# Side chains at the interface of a minibinder and a DeoR family regulator

The starting design was a helical minibinder of 69 residues, set against a DeoR family transcriptional regulator from Flavonifractor. All structures and binding outcomes described here came from computational prediction, and none was measured.

Target sequence, possibly a single domain of the protein: MPPSERRSEILRLLCKRRHETAINLATEFGVSERTIRNDLVILSCYYPIQVTWGRYGGVAHLPEWFHLENRMLSPKQEILLQKLKTALDGEELQVMNSILAQFALYWEYR

Starting binder: SEDDANQREAFQVFINYMKDLLRKANSYSREEKRENLAQLKELYDLMPEEMKTPEIKRLYAETVKLYSQ

The binder presented two helices. On the first, N6 hydrogen-bonded to target R7 and D39, and E9 formed a salt bridge with target R7. Binder A10, V13, F14 and Y17 lay along a target helix bearing N38, V41, I42, C45 and Y46. On the second helix, Q39, E42, L43, D45 and L46 lay against a surface that included target I49 and the strand residues V51 and W53. In the loop beyond, binder P48 and E50 reached target R34.

Each trial edited the incumbent, meaning the best design so far, and was compared with it.

## 1. A10S

The edit A10S, in the first helix, ranked far worse than the starting design. Alanine had rested against target N38 and I42, whereas the serine variant could not be placed reliably. A hydroxyl is costly to bury without a partner, which may explain the loss.

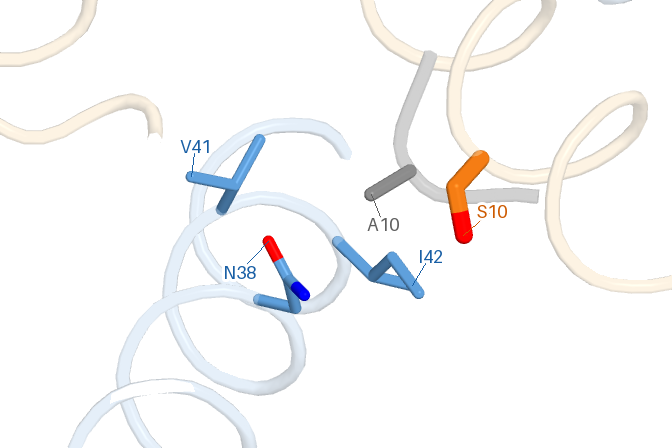
A10S is laid onto the earlier pose, with the old side chain gray, the new one orange, and target N38, V41 and I42 blue. Dashes in these pictures mark polar contacts in a single prediction; some don't hold up in repeat predictions, and the text doesn't count them.

## 2. D3R

Near the binder's N terminus, D3R was predicted to be very harmful. Aspartate had only grazed target T35, and the variant had no dependable pose, so contacts explained little. One possibility was that a positive charge suited this arginine-rich part of the target poorly.

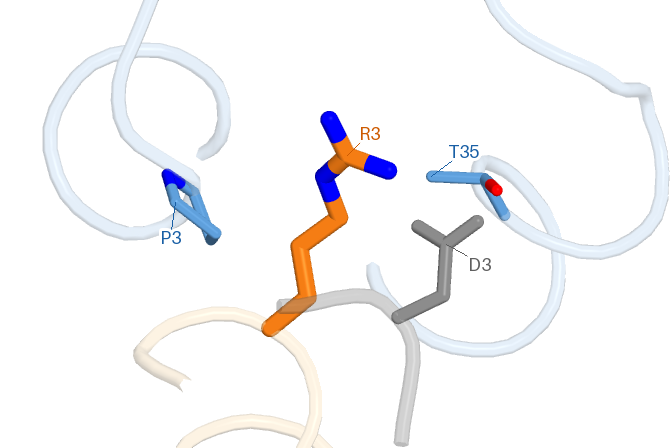
D3R is overlaid on the earlier pose beside target P3 and T35.

## 3. E42N

E42N, in the second helix, ranked far better and gave a new incumbent. Glutamate had leaned on target V51 and hydrogen-bonded to the backbone of W53. Asparagine instead lay against target Q50 and bonded to the backbone of V51. A short, neutral amide can both donate and accept hydrogen bonds, which plausibly suited the exposed strand.

Elsewhere, binder D3 gained a hydrogen bond to target S32, binder D4 a salt bridge with target R34, and binder A10 contact with target V41. Binder E2 and L46 lost their packing against target P3 and R37, respectively. The whole binder appeared to have resettled.

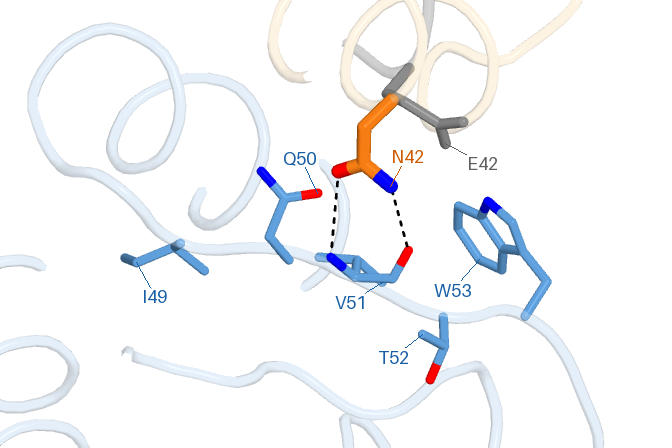
E42N is shown with the target stretch from I49 to W53.

## 4. Q39R

With Q39R in its second helix, the design was predicted to bind far worse. Glutamine had hydrogen-bonded to the target backbone at S44 and I49, while arginine bonded at S44 and Y47. Binder N42, L43 and P48 also lost their respective contacts with target Q50, C45 and R37. The longer, charged side chain may have displaced its neighbours.

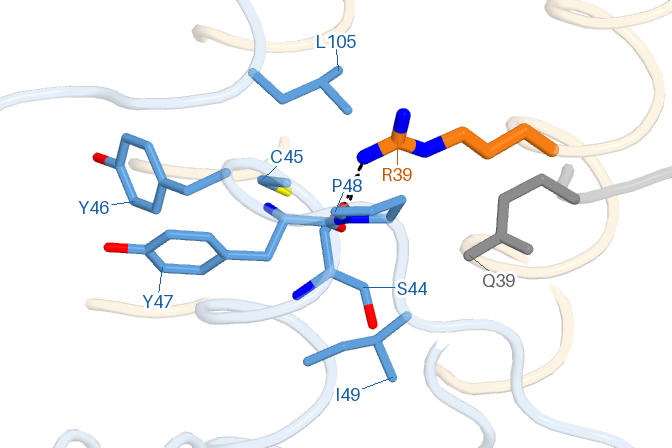
Q39R appears with target S44 through I49 and L105.

## 5. A10V

A10V was expected to hurt greatly. In the incumbent, alanine nestled among target N38, V41 and I42, but valine missed V41. Binder D4 lost its salt bridge with target R34, binder N6 its bond to target D39, and binder Q7 its contact with target N38. Together with the serine result, this suggested a site that needed a side chain both small and nonpolar.

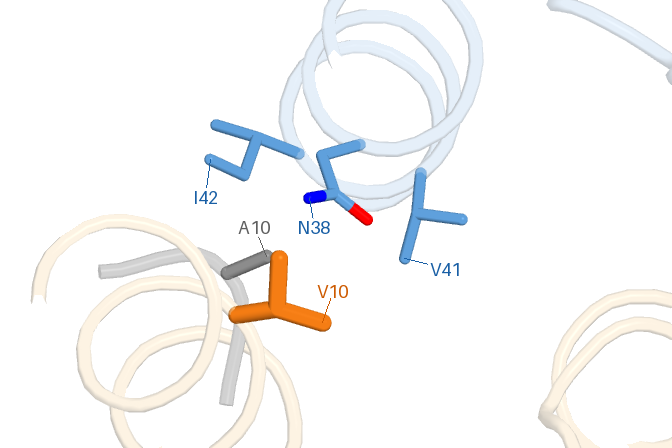
A10V is drawn among target N38, V41 and I42.

## 6. P48S

The loop edit P48S was predicted to be helpful and was carried forward. Proline had pressed against target R37, which serine only brushed. Reduced contact did not explain the gain, although freeing the backbone from the proline ring may have let the loop relax.

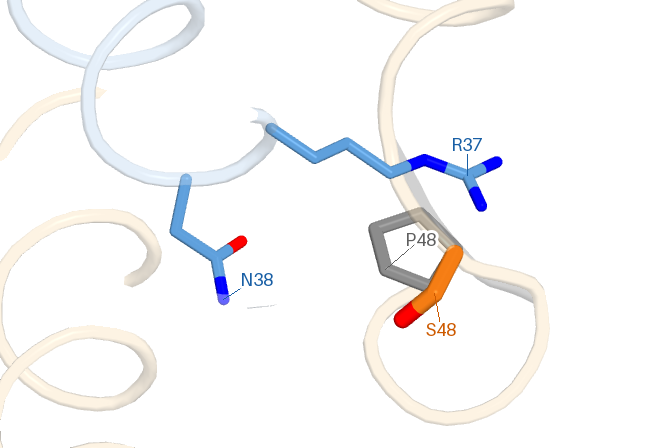
P48S is shown near target R37 and N38.

## 7. F14H/M47W

The pair F14H/M47W ranked far worse. On the first helix, phenylalanine had scarcely met target C45, and histidine only skimmed V41 and C45. In the loop, tryptophan lay on target V41 as methionine had. Nearby, binder L46 lost its backbone hydrogen bond to target R37 and its packing against target L40. Added bulk or altered packing within the binder could have been responsible, but neither edit was tested alone.

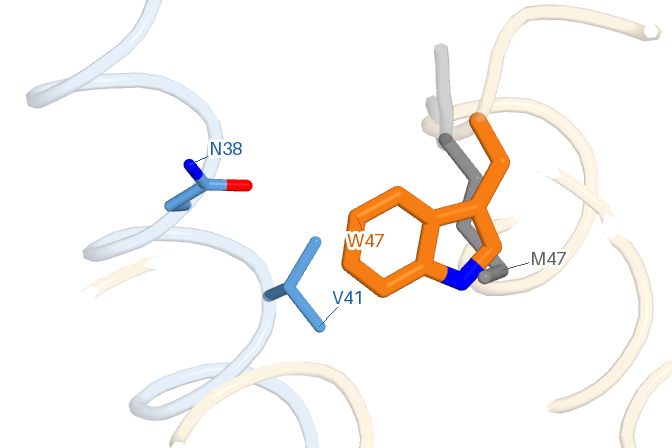
M47W is shown beside target N38 and V41.

## 8. E9W

On the first helix, E9W was predicted to be strongly harmful. Tryptophan preserved the contact with target I42 but gave up glutamate's salt bridge with target R7. This trial alone could not separate losing a charge from having to accommodate a large ring.

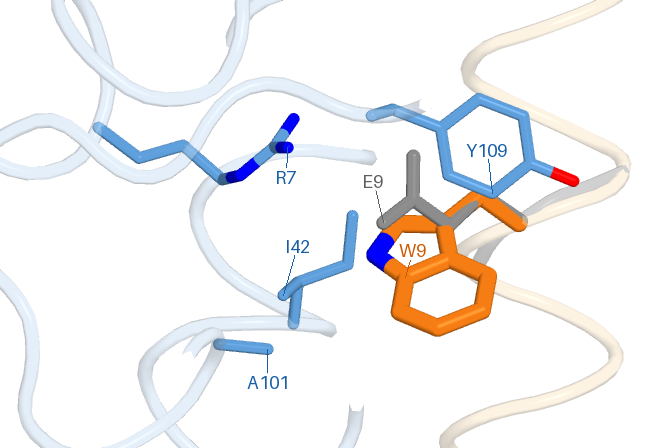
E9W is drawn with target R7, I42, A101 and Y109, the old binder laid onto the new pose.

## 9. N26P/L43I

The N26P/L43I variant was predicted to bind better and became the incumbent. At the end of the first helix, asparagine had lacked a steady partner, whereas proline made a backbone hydrogen bond to target Q94. On the second helix, isoleucine kept leucine's contacts with target S44 and C45 but no longer covered V41. Proline may have held its carbonyl in a useful position, though the credit could not be divided between the edits.

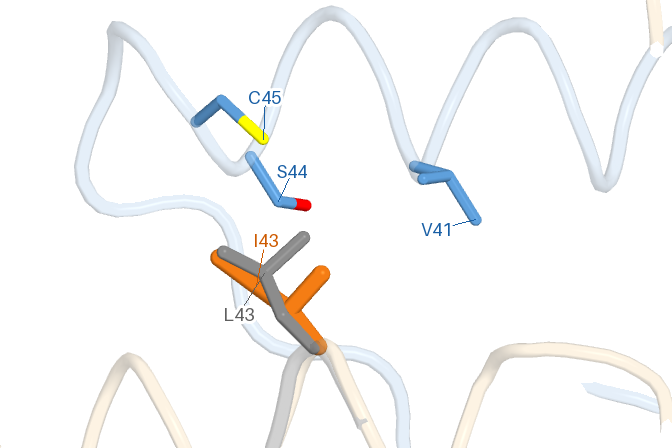
L43I is drawn with target V41, S44 and C45, the old binder laid onto the new pose.

## 10. D3L

D3L ranked far worse than the incumbent. By now the aspartate hydrogen-bonded to target S32 and T35 and lay against R34. With leucine, no convincing arrangement of the complex emerged. Leucine has a similar branched shape but cannot accept bonds from those hydroxyls, which pointed to a need for polar chemistry here.

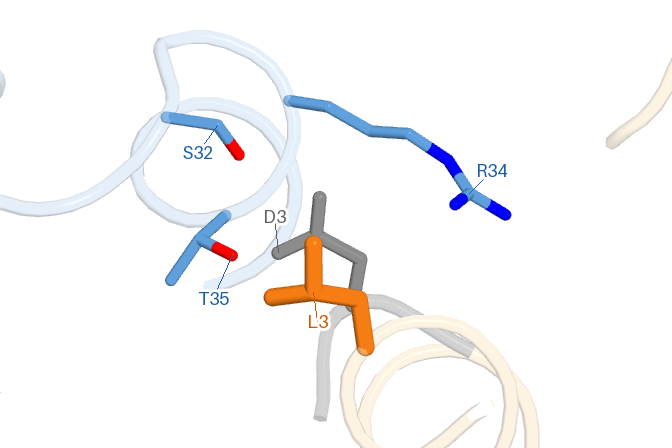
D3L is overlaid on the earlier pose with target S32, R34 and T35.

## 11. E9A

E9A was predicted to be harmless, ranking about level with the incumbent, which stayed in place. Alanine lost the salt bridge with target R7 and hardly reached I42, and binder Y28 parted from target A101. The salt bridge thus seemed dispensable, making bulk the likelier problem with the earlier tryptophan.

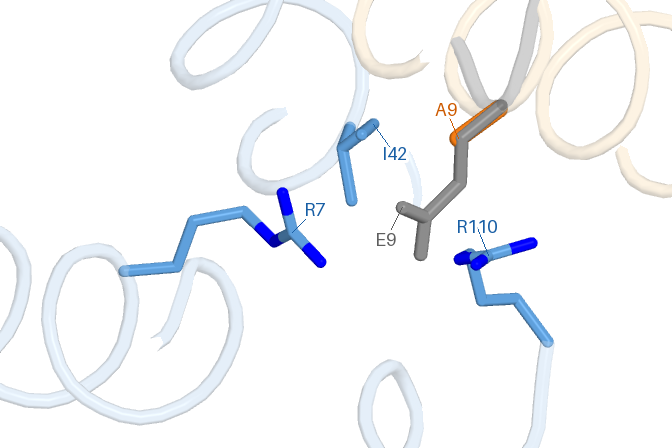
E9A is shown with target R7, I42 and R110.

## 12. Q7E

The first-helix edit Q7E left the ranking essentially unchanged and was not kept. A hydrogen bond to target R34 became a salt bridge, while contact with target N38 persisted. The cost of drawing a charge away from water may have offset the added attraction.

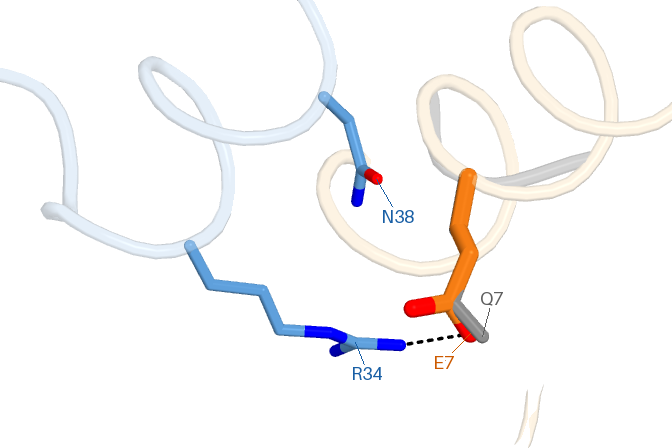
Q7E appears beside target R34 and N38.

## 13. N6Y/Q7Y

Together, N6Y/Q7Y were expected to hurt. Binder N6 had hydrogen-bonded to target R7, D39 and the backbone of T35, while tyrosine merely rested on target P3, T35 and N38. Binder Y7 retained the bond to target R34 and contact with N38, and also packed along R34.

The salt bridge with target R34 passed from binder D4 to D3, and binder A10 and Y28 lost contact with target N38 and A101, respectively. Loss of the polar network at position 6 was a plausible cause, though it was not isolated.

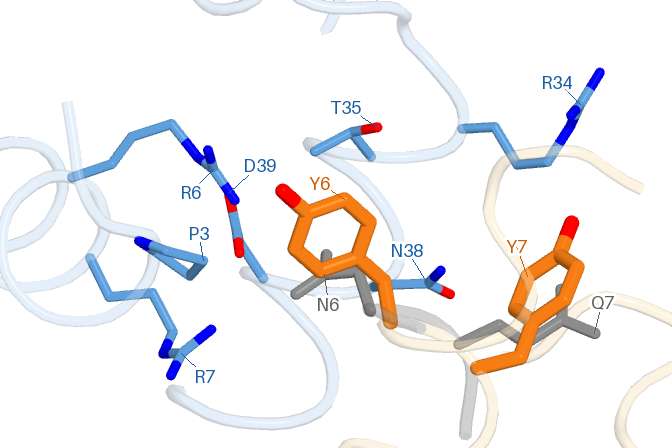
N6Y/Q7Y is shown with target P3, R6, R7, R34, T35, N38 and D39.

## 14. D3H/V13Y

D3H/V13Y ranked worse. Histidine kept the hydrogen bond to target T35 but not the contacts with S32 and R34. Tyrosine kept valine's contacts with target I42 and Y46 but left C45. Binder N42 gained a bond to the backbone of target I49, while binder D4 lost its salt bridge and binder Y28 its contact with target A101. Either larger side chain might have disturbed the seating of the first helix.

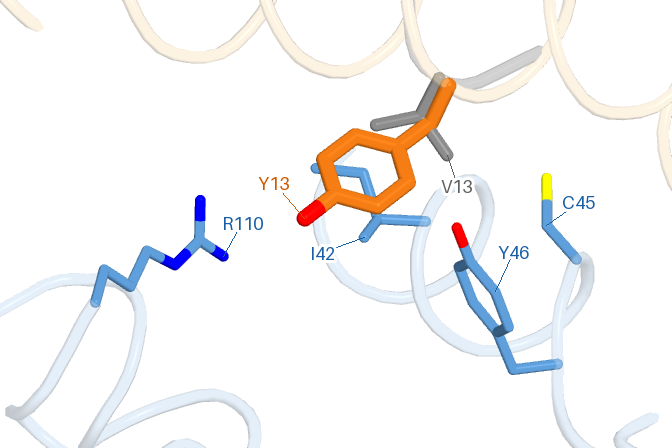
V13Y is drawn with target I42, C45, Y46 and R110.

## 15. D4Q/E9D

The combination D4Q/E9D was predicted to be neutral, so the incumbent stood. Binder Q4 had no lasting target contact, and binder D9 only grazed target I42. Their predecessors' salt bridges with target R34 and R7 were gone, as were binder Y28's contact with target A101 and binder Q39's bond to the backbone of target Y47. These interactions apparently contributed little.

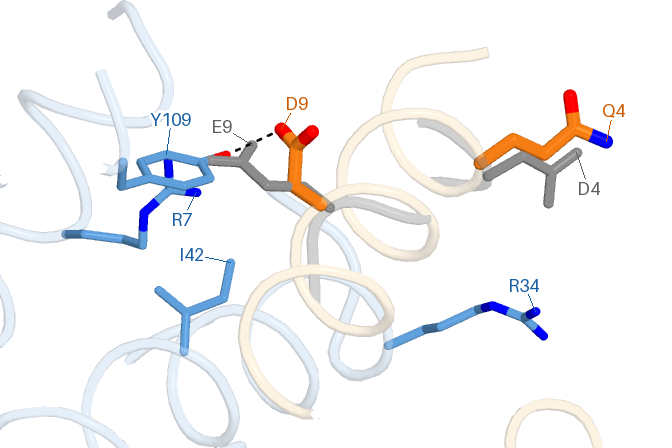
D4Q/E9D is shown with target R7, R34, I42 and Y109.

## 16. D3T/Q39Y

With D3T/Q39Y, the design was predicted to bind far worse. Binder D3 had bonded to target S32 and T35, and binder Q39 to the target backbone at S44, Y47 and I49. The variant's placement was too uncertain to assign new contacts. Both positions had been sensitive to single edits, so either could have contributed.

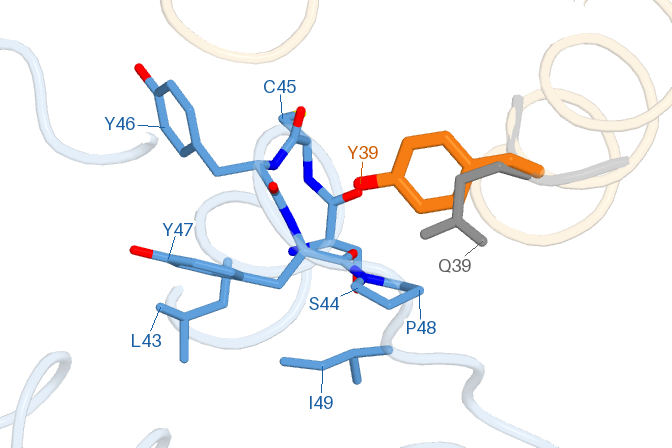
Q39Y is overlaid on the earlier pose beside target L43 through I49.

## 17. D45F

On the second helix, D45F ranked about the same and was not adopted. Phenylalanine, like aspartate, made only glancing contact with target W53, while binder Q7 gained a hydrogen bond to target N38. The position probably lay too far out for an aromatic ring to pack usefully.

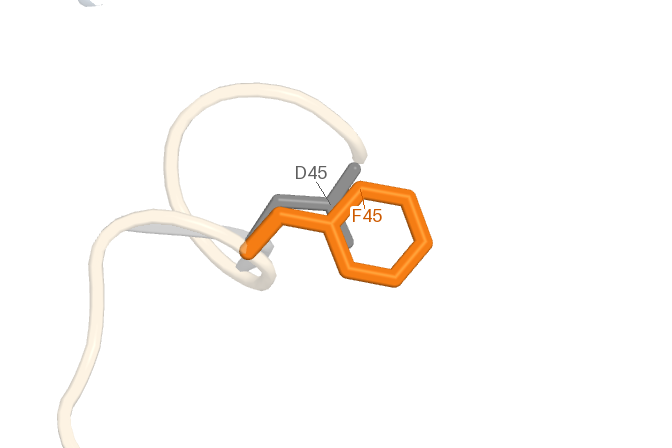
D45F is shown with no target residue close enough to be drawn.

## 18. D3I

D3I was expected to hurt severely. Aspartate had engaged target S32, R34 and T35, and the isoleucine variant found no trustworthy pose. As with leucine, a hydrocarbon seemed a poor substitute for a carboxylate among hydroxyls and an arginine.

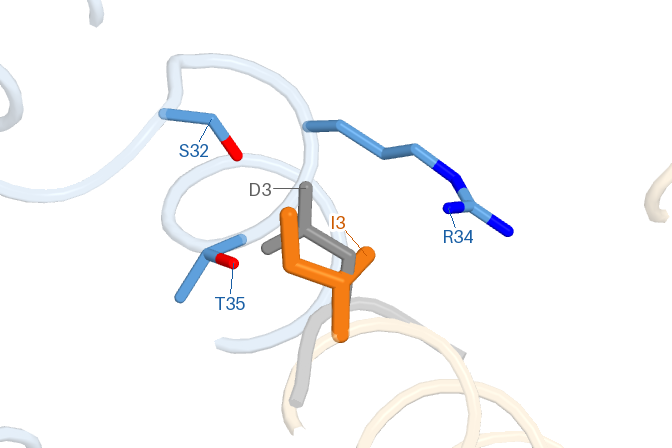
D3I is laid onto the earlier pose near target S32, R34 and T35.

## The best design and what the target wants

The best design carried N26P/E42N/L43I/P48S and ranked far better than the start, with a confidently predicted interface.

Final binder: SEDDANQREAFQVFINYMKDLLRKAPSYSREEKRENLAQLKNIYDLMSEEMKTPEIKRLYAETVKLYSQ

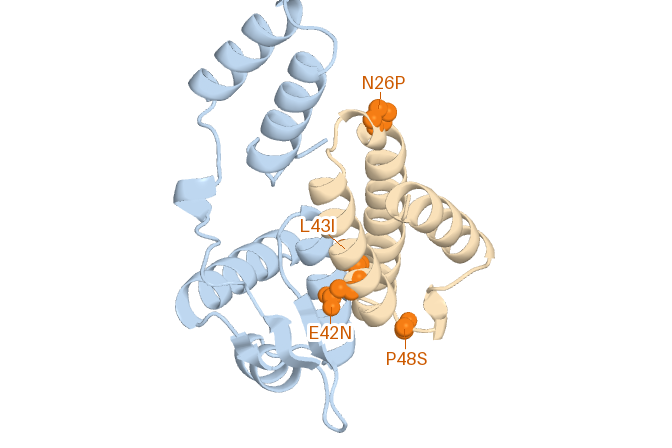
The final complex is shown with the target pale blue, the binder pale orange, and side chains differing from the start as orange spheres.

On the binder's first helix, the predictions favored aspartate at position 3, facing target S32, R34 and T35, and a small, nonpolar alanine at 10, against target N38, V41 and I42. Paired edits gave weaker support for a hydrogen-bonding asparagine at 6 and a compact valine at 13. On the second helix, they favored neutral amides that bonded to the target backbone, glutamine at 39 and asparagine at 42. Binder L46 covered a largely hydrophobic patch but was never varied. Serine was preferred to proline at 48, and P26 and I43 were favored as a pair.

The predictions argued against a hydrophobic residue or arginine at binder position 3, added polarity or size at 10, tryptophan at 9, arginine at 39, and the combination F14H/M47W. Salt bridges from positions 4, 7 and 9, and an aromatic ring at 45, made little difference. Overall, they favored a close fit along the target helix, flanked by well-placed hydrogen bonds.